# Mutating a helical minibinder against a TolC family protein

A phenylalanine sits near one end of this site, offering a broad aromatic surface for a binder to cover. It belongs to the target, a TolC family protein from Pseudomonadota, whose helices also present leucines, valines and several arginines. The binder is a 92-residue, three-helix miniprotein. Nothing here was measured experimentally: both the structures and the binding effects are computational predictions.

Target sequence: METAFRQHALTERTLLPQAELTYQSALASYQTGNVDFATLLDAQRQIRQLRLSLLSYELEQRVRVVELERLVGAEL

Starting binder: QEEAEFAEEIEELVEEAGDGGDKEFLEILLEYVIELLDLSLFTIPTLVFMLEPAPDADDEEKEEVKEEIKEFKEDIKFFKKLIKKIKKLLKS

The predicted pose of the binder on its target:
Amino acid sequence: METAFRQHALTERTLLPQAELTYQSALASYQTGNVDFATLLDAQRQIRQLRLSLLSYELEQRVRVVELERLVGAEL
Amino acid sequence: QEEAEFAEEIEELVEEAGDGGDKEFLEILLEYVIELLDLSLFTIPTLVFMLEPAPDADDEEKEEVKEEIKEFKEDIKFFKKLIKKIKKLLKS
Repeated sequence: METAFRQHALTERTLLPQAELTYQSALASYQTGNVDFATLLDAQRQIRQLRLSLLSYELEQRVRVVELERLVGAEL
Repeated sequence: QEEAEFAEEIEELVEEAGDGGDKEFLEILLEYVIELLDLSLFTIPTLVFMLEPAPDADDEEKEEVKEEIKEFKEDIKFFKKLIKKIKKLLKS
């Protein structure tokens, strides 16, 4: 049940910053002809996937809070 | 498309929150659809920018990116429609 917190932390603190650096490096290398378009596209796709994952983890956490608030309110 | 699947999950939650009159939850859901819309709106120019100076990209790679752009444009229409739906529920 704690998996969303761990996944959010790993993604936010480690995976996304690494993917952003990889994309910037791939973009610079592509503009100088040192990597191909497929490499640049893969790096961009990874950033998108990680950003969407962050939104999903955050929403899951917010929904969990709402569910808990409803359970507490039902006891009142 | 993964973005569309996420928005569909949000739409299901919007139906539940609307049925229960849970405006606080609807405001949370609206926040995330807006974030998703913003991500998609900024992705399209990025993909266009990558295509513009890509004379070495083969036809298959170019078509993949063009299809992605098309999918994001369709997703944006869906996200805008969902935002209007949530705002209507917040007014009622």

Each mutant is built on and compared with the parent sequence, meaning the best design so far. Mutations always refer to the binder.

## L29H+M50W

As a result of L29H+M50W, predicted affinity decreases. In helix 2, M50 lies against target F37, L40, L41 and Q44. Tryptophan keeps F37 and L40, reaches L27 and hydrogen-bonds to Y23, but gives up L41 and Q44. H29 meets target L59 more fully than leucine did, while binder F6 loses L55, S56 and L59. The added bulk may shift helix 1 away, though either mutation could be responsible.

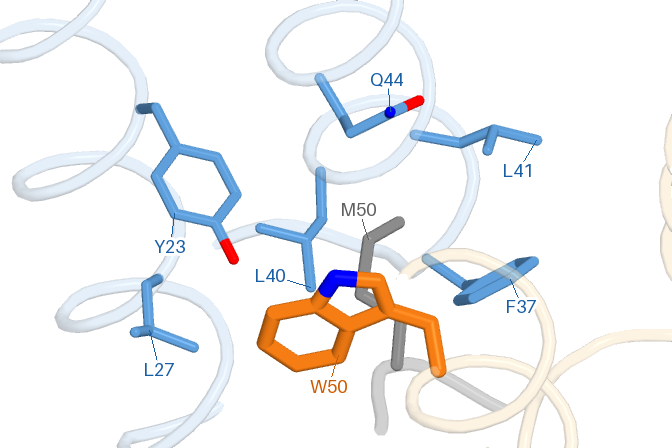
M50W among target Y23, L27, F37, L40, L41 and Q44, with the old side chain gray, the new one orange and target residues blue. The close-ups each come from a single predicted structure, whose polar contacts are dashed; the discussion ignores those that don't recur across predictions.

## Y32H

With Y32H in place, the binder is predicted to match the parent sequence. This helix 2 tyrosine covers target L55, E58, L59 and R62, and hydrogen-bonds to R62. Histidine retains only the leucines and bonds to the L59 backbone instead, so tyrosine's longer reach seems dispensable. Y32 stays.

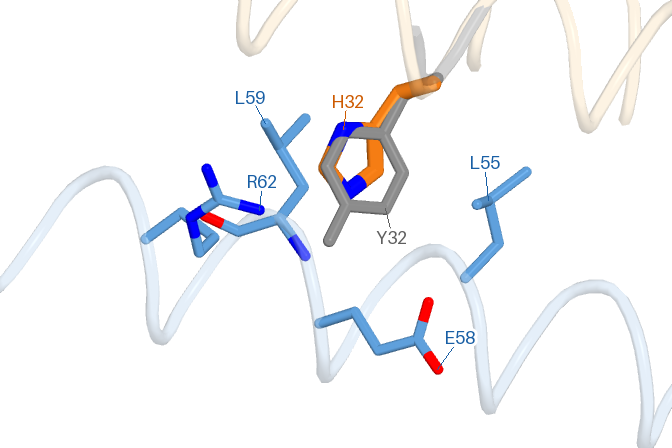
Y32H beside target L55, E58, L59 and R62.

## E31D+Y32A

Taken as a pair, E31D+Y32A appears to favor binding in the prediction. The shorter D31 preserves the salt bridge to target R62, and A32 touches only L59. Binder E24 gains contact with target V66 and a salt bridge to R70. Removing the ring may let helix 2 settle better, but neither mutation is tested alone. This becomes the parent sequence.

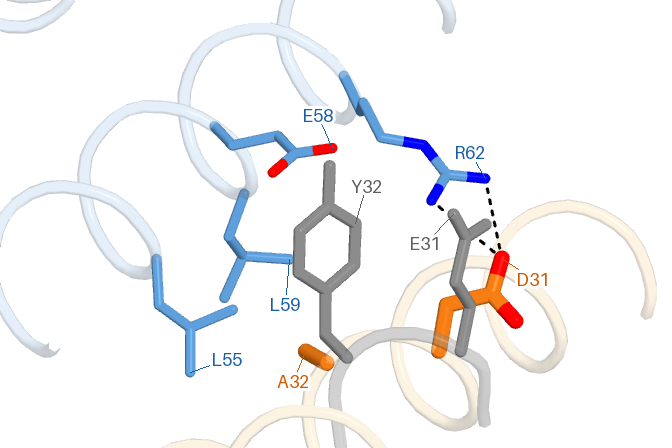
E31D and Y32A with target L55, E58, L59 and R62.

## F25A

Following F25A, the binder is predicted to bind more weakly. F25, early in helix 2, rests on target V63, whereas alanine only grazes V66. The bridge from binder E24 to target R70 also disappears. The ring probably supplies hydrophobic cover that steadies this end of the interface, and F25 is retained.

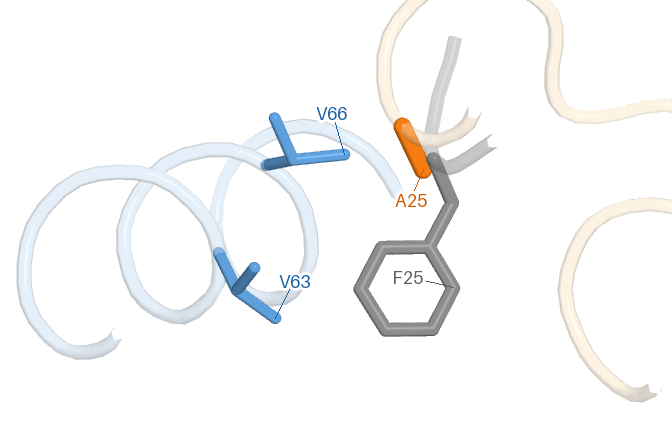
F25A near target V63 and V66.

## A32L+L47M

For A32L+L47M, the affinity prediction points down. L32 adds target E58 to its L59 contact, while helix 2 position 47 stays at the fringe of Q44 and R48. Binder L13 picks up target L59, but D31 loses its bridge to R62, and E24 loses V66 and R70. Leucine may prop the helix away from these partners, although L47M could contribute. Neither is kept.

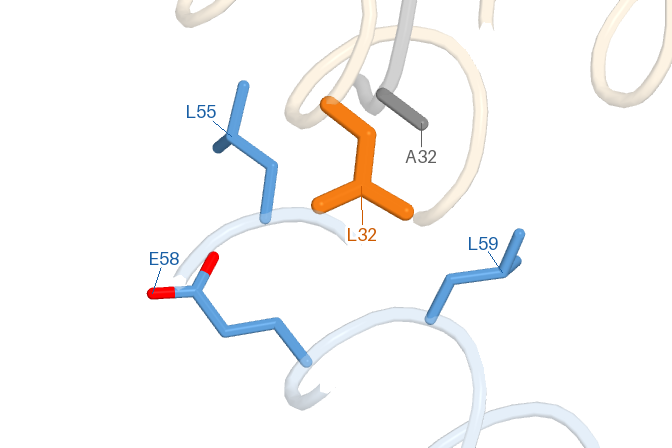
A32L facing target L55, E58 and L59.

## E61S+F72M

After E61S+F72M, predicted affinity holds. Both helix 3 positions keep their target partners, F37 for serine and R48 for methionine. Elsewhere, binder E3 gains a bridge to R48 while T43 loses touch with it. Neither the charge at 61 nor the ring at 72 looks essential, and the parent sequence stands.

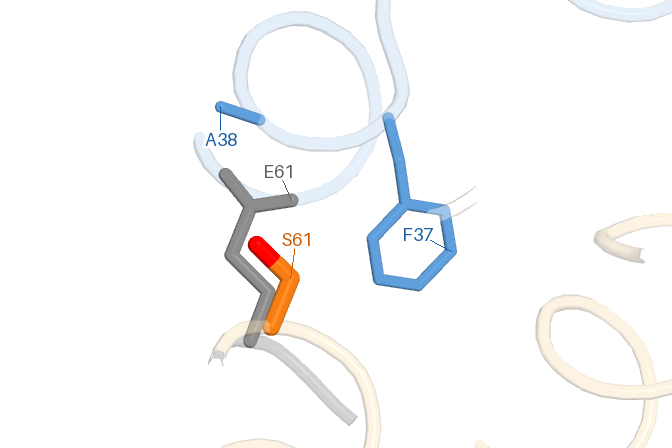
E61S next to target F37 and A38.

## E35L+E68P

With E35L+E68P in place, the binder is predicted to fall far short of the parent sequence, and no reliable bound arrangement emerges. In the parent, helix 2 residue E35 lies against target L55, near the like-charged E58, and E68 bridges to R45 and R48. Proline removes that acid and a backbone hydrogen-bond donor within helix 3. It is the likelier culprit, but E35L cannot be cleared.

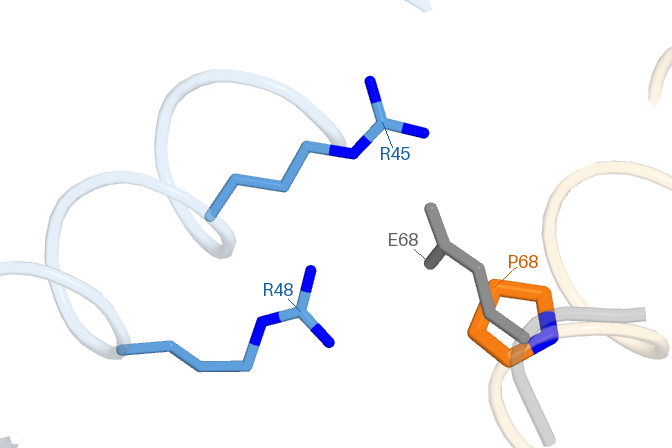
E68P with target R45 and R48.

## P55F

Taken on its own, P55F appears binding-neutral in the prediction. This loop proline has no consistent target partner. Phenylalanine nestles among target L27, Y30, F37 and L40, with a backbone hydrogen bond to Y30. These contacts do not explain the tie; losing proline's rigidity might offset them. P55 remains.

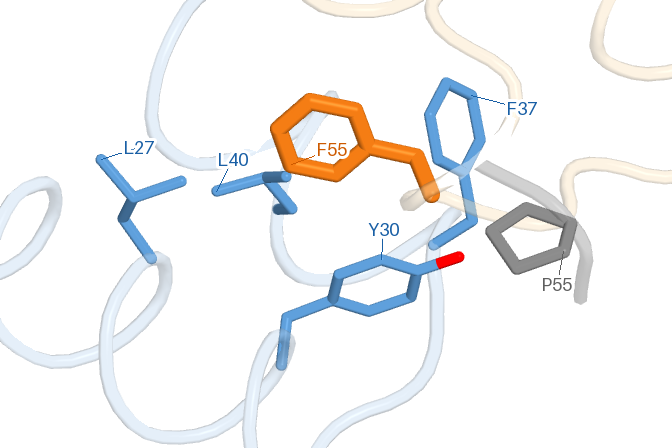
P55F among target L27, Y30, F37 and L40, with the old binder superimposed on the new pose.

## I28F+L47Q

Following I28F+L47Q, modelled binding is weaker. In helix 2, I28 leans on target R62. Phenylalanine extends to E58 and L59, and Q47 turns a marginal contact into a hydrogen bond with Q44. However, binder I10, D22 and E24 lose target L59, R70 and V66, respectively. The new contacts may come at the expense of the surrounding fit, and the pair is dropped.

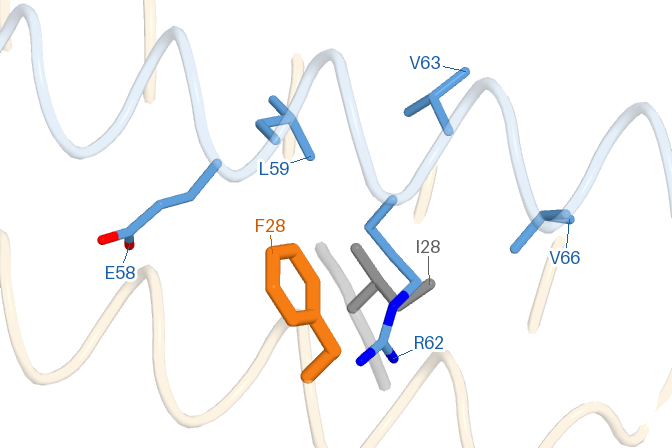
I28F with target E58, L59, R62, V63 and V66.

## T43L+L51R

For T43L+L51R, predicted affinity is sharply down. Both lie in helix 2. L43 spreads from target R48 onto Q44 and R45, while binder R51 finds no lasting partner where leucine brushed F37. Binder F49 loses target L27, and E24 loses V66 and R70. Extra bulk at 43 could displace the helix, or added positive charge could suit this arginine-rich target poorly. The pair does not separate these possibilities.

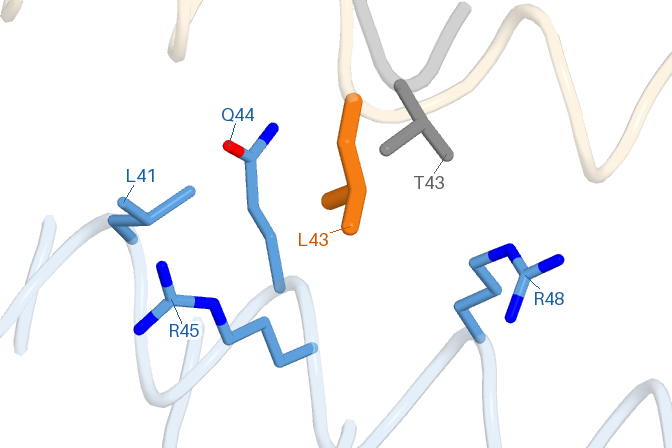
T43L near target L41, Q44, R45 and R48, with the old binder superimposed on the new pose.

## I28W+A57L

As a result of I28W+A57L, predicted affinity drops steeply, leaving no trustworthy complex to inspect. In the parent sequence, I28 contacts target R62 and loop residue A57 sits against F37. Both replacements are considerably larger, so crowding at either end is plausible. Neither goes forward.

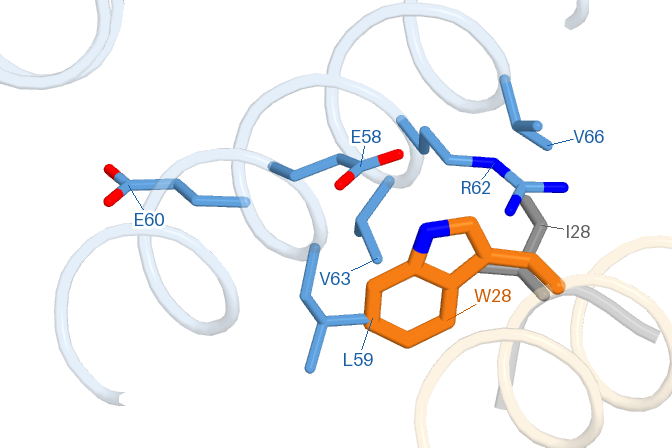
I28W near target E58, L59, E60, R62, V63 and V66, with the mutant superimposed on the earlier design's pose.

## P53I

With P53I in place, the binder is predicted to outbind the parent sequence. At the end of helix 2, P53 makes a backbone hydrogen bond to target Y30. Isoleucine trades this for nonpolar contact with the same tyrosine. A branched hydrocarbon probably suits that aromatic surface, and replacing proline may also help the helix end. P53I joins the parent sequence.

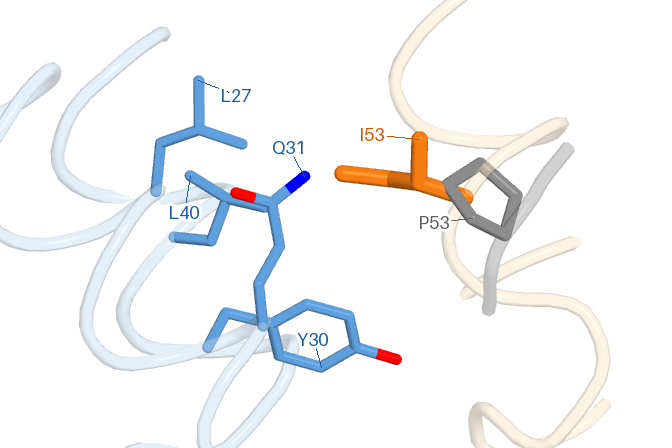
P53I beside target L27, Y30, Q31 and L40.

## I28Y+D31Q

Taken together, I28Y+D31Q appears neutral for predicted binding. Y28 contacts target L59 and R62 and hydrogen-bonds to the backbone of E58 and L59, while Q31 gives up the R62 bridge. Binder D22 loses target R70, and E24 leaves both V66 and the like-charged E69. Tyrosine's hydrogen bonds may balance the losses, so a ring at 28 is not always costly. The parent sequence is unchanged.

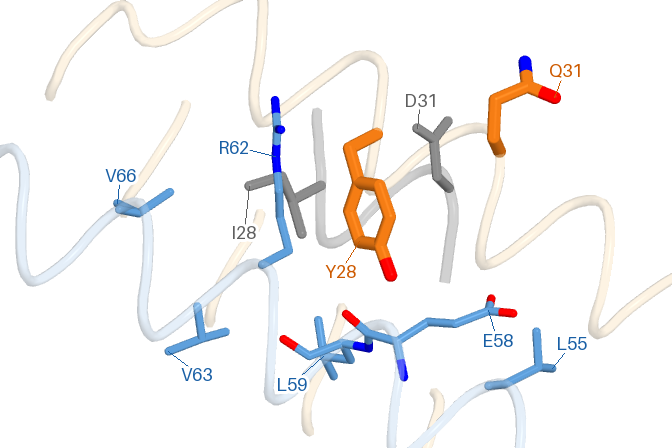
I28Y and D31Q with target L55, E58, L59, R62, V63 and V66.

## D31L+L36M

Following D31L+L36M, the binder is expected to bind as strongly as before. L31 replaces the salt bridge with nonpolar contact along target R62, and M36, also in helix 2, adds L52 to its L55 contact. Binder I28 gains target V63 and V66, while F6 loses L55. Arginine's hydrocarbon stem can apparently serve as a partner too, but the pair is not adopted.

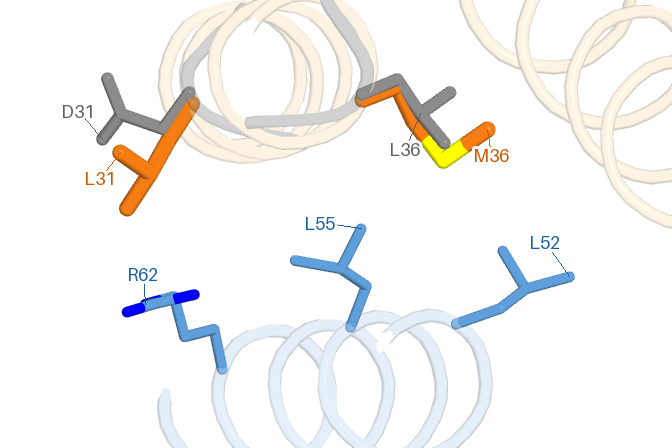
D31L and L36M with target L52, L55 and R62.

## A54Y+V65F

For A54Y+V65F, the affinity forecast is lower. Loop residue 54 keeps target F37 but loses Y30, and F65 in helix 3 meets the same F37 and L41 as valine. Binder A57 and E61 lose F37, and E64 loses its bridge to R45. The larger rings probably crowd their neighbors off this patch, so the smaller residues stay.

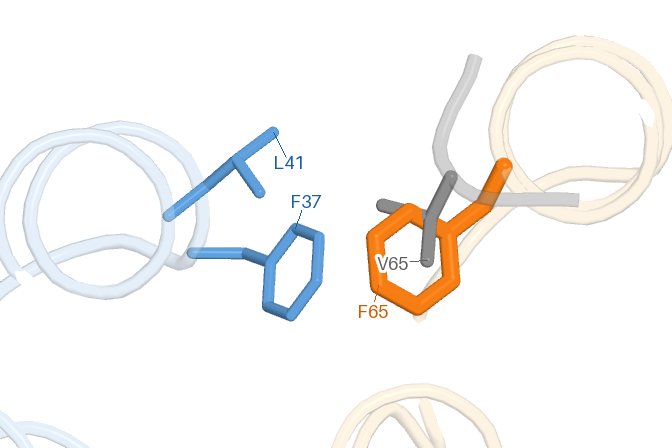
V65F against target F37 and L41.

## D22Y+L39W

As a result of D22Y+L39W, predicted affinity falls heavily, and no dependable binding geometry is found. In the parent sequence, loop residue D22 bridges to target R70, and L39 in mid-helix 2 lies against target R51. Tyrosine removes the charge, and tryptophan may be too large for the middle of the interface. Either could account for the loss.

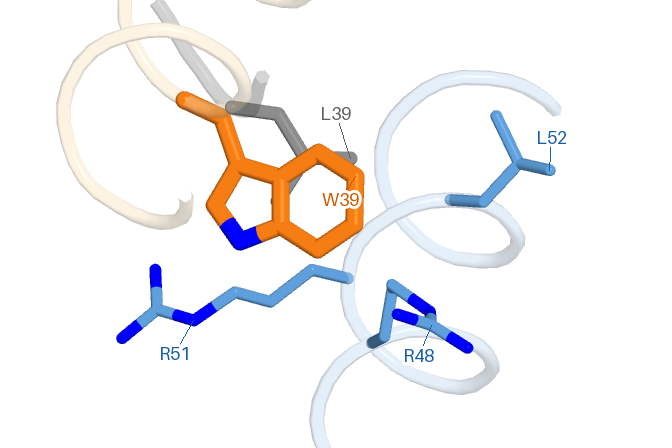
L39W near target R48, R51 and L52, with the mutant superimposed on the earlier design's pose.

## The resulting sequence

The best design overall carries E31D+Y32A+P53I. It is predicted to bind better than the starting binder, with a confidently modelled interface.

Final binder: QEEAEFAEEIEELVEEAGDGGDKEFLEILLDAVIELLDLSLFTIPTLVFMLEIAPDADDEEKEEVKEEIKEFKEDIKFFKKLIKKIKKLLKS

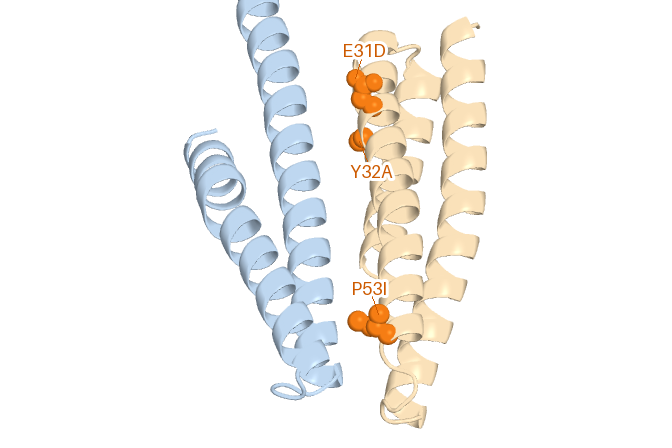
The whole final complex, with the target pale blue, the binder pale orange and side chains that differ from the start as orange spheres.

## What this target wants

The predictions favor a close fit of modest side chains around target F37, supplied by binder M50, A54, A57 and V65, with a branched hydrophobe at 53 against Y30. Further along, binder F6, I10, L36 and L39 cover the stretch from target R51 to L59. F25 provides the large hydrophobe against V63, and alanine is the favored choice at 32, at least alongside D31.

The modelled complex pairs acids with the target's arginines: binder D22 and E24 with R70, D31 with R62, and E64 and E68 with R45, the latter also reaching R48. The charge at 31 seems replaceable when other contacts compensate.

The predictions disfavor trimming F25 to alanine. From paired mutations only, they also caution against proline at 68, arginine at 51, tryptophan at 28, 39 or 50, and extra bulk at 43, 54, 57 or 65. A larger side chain that makes new contacts often leaves predicted binding no better, so check what its neighbors lose.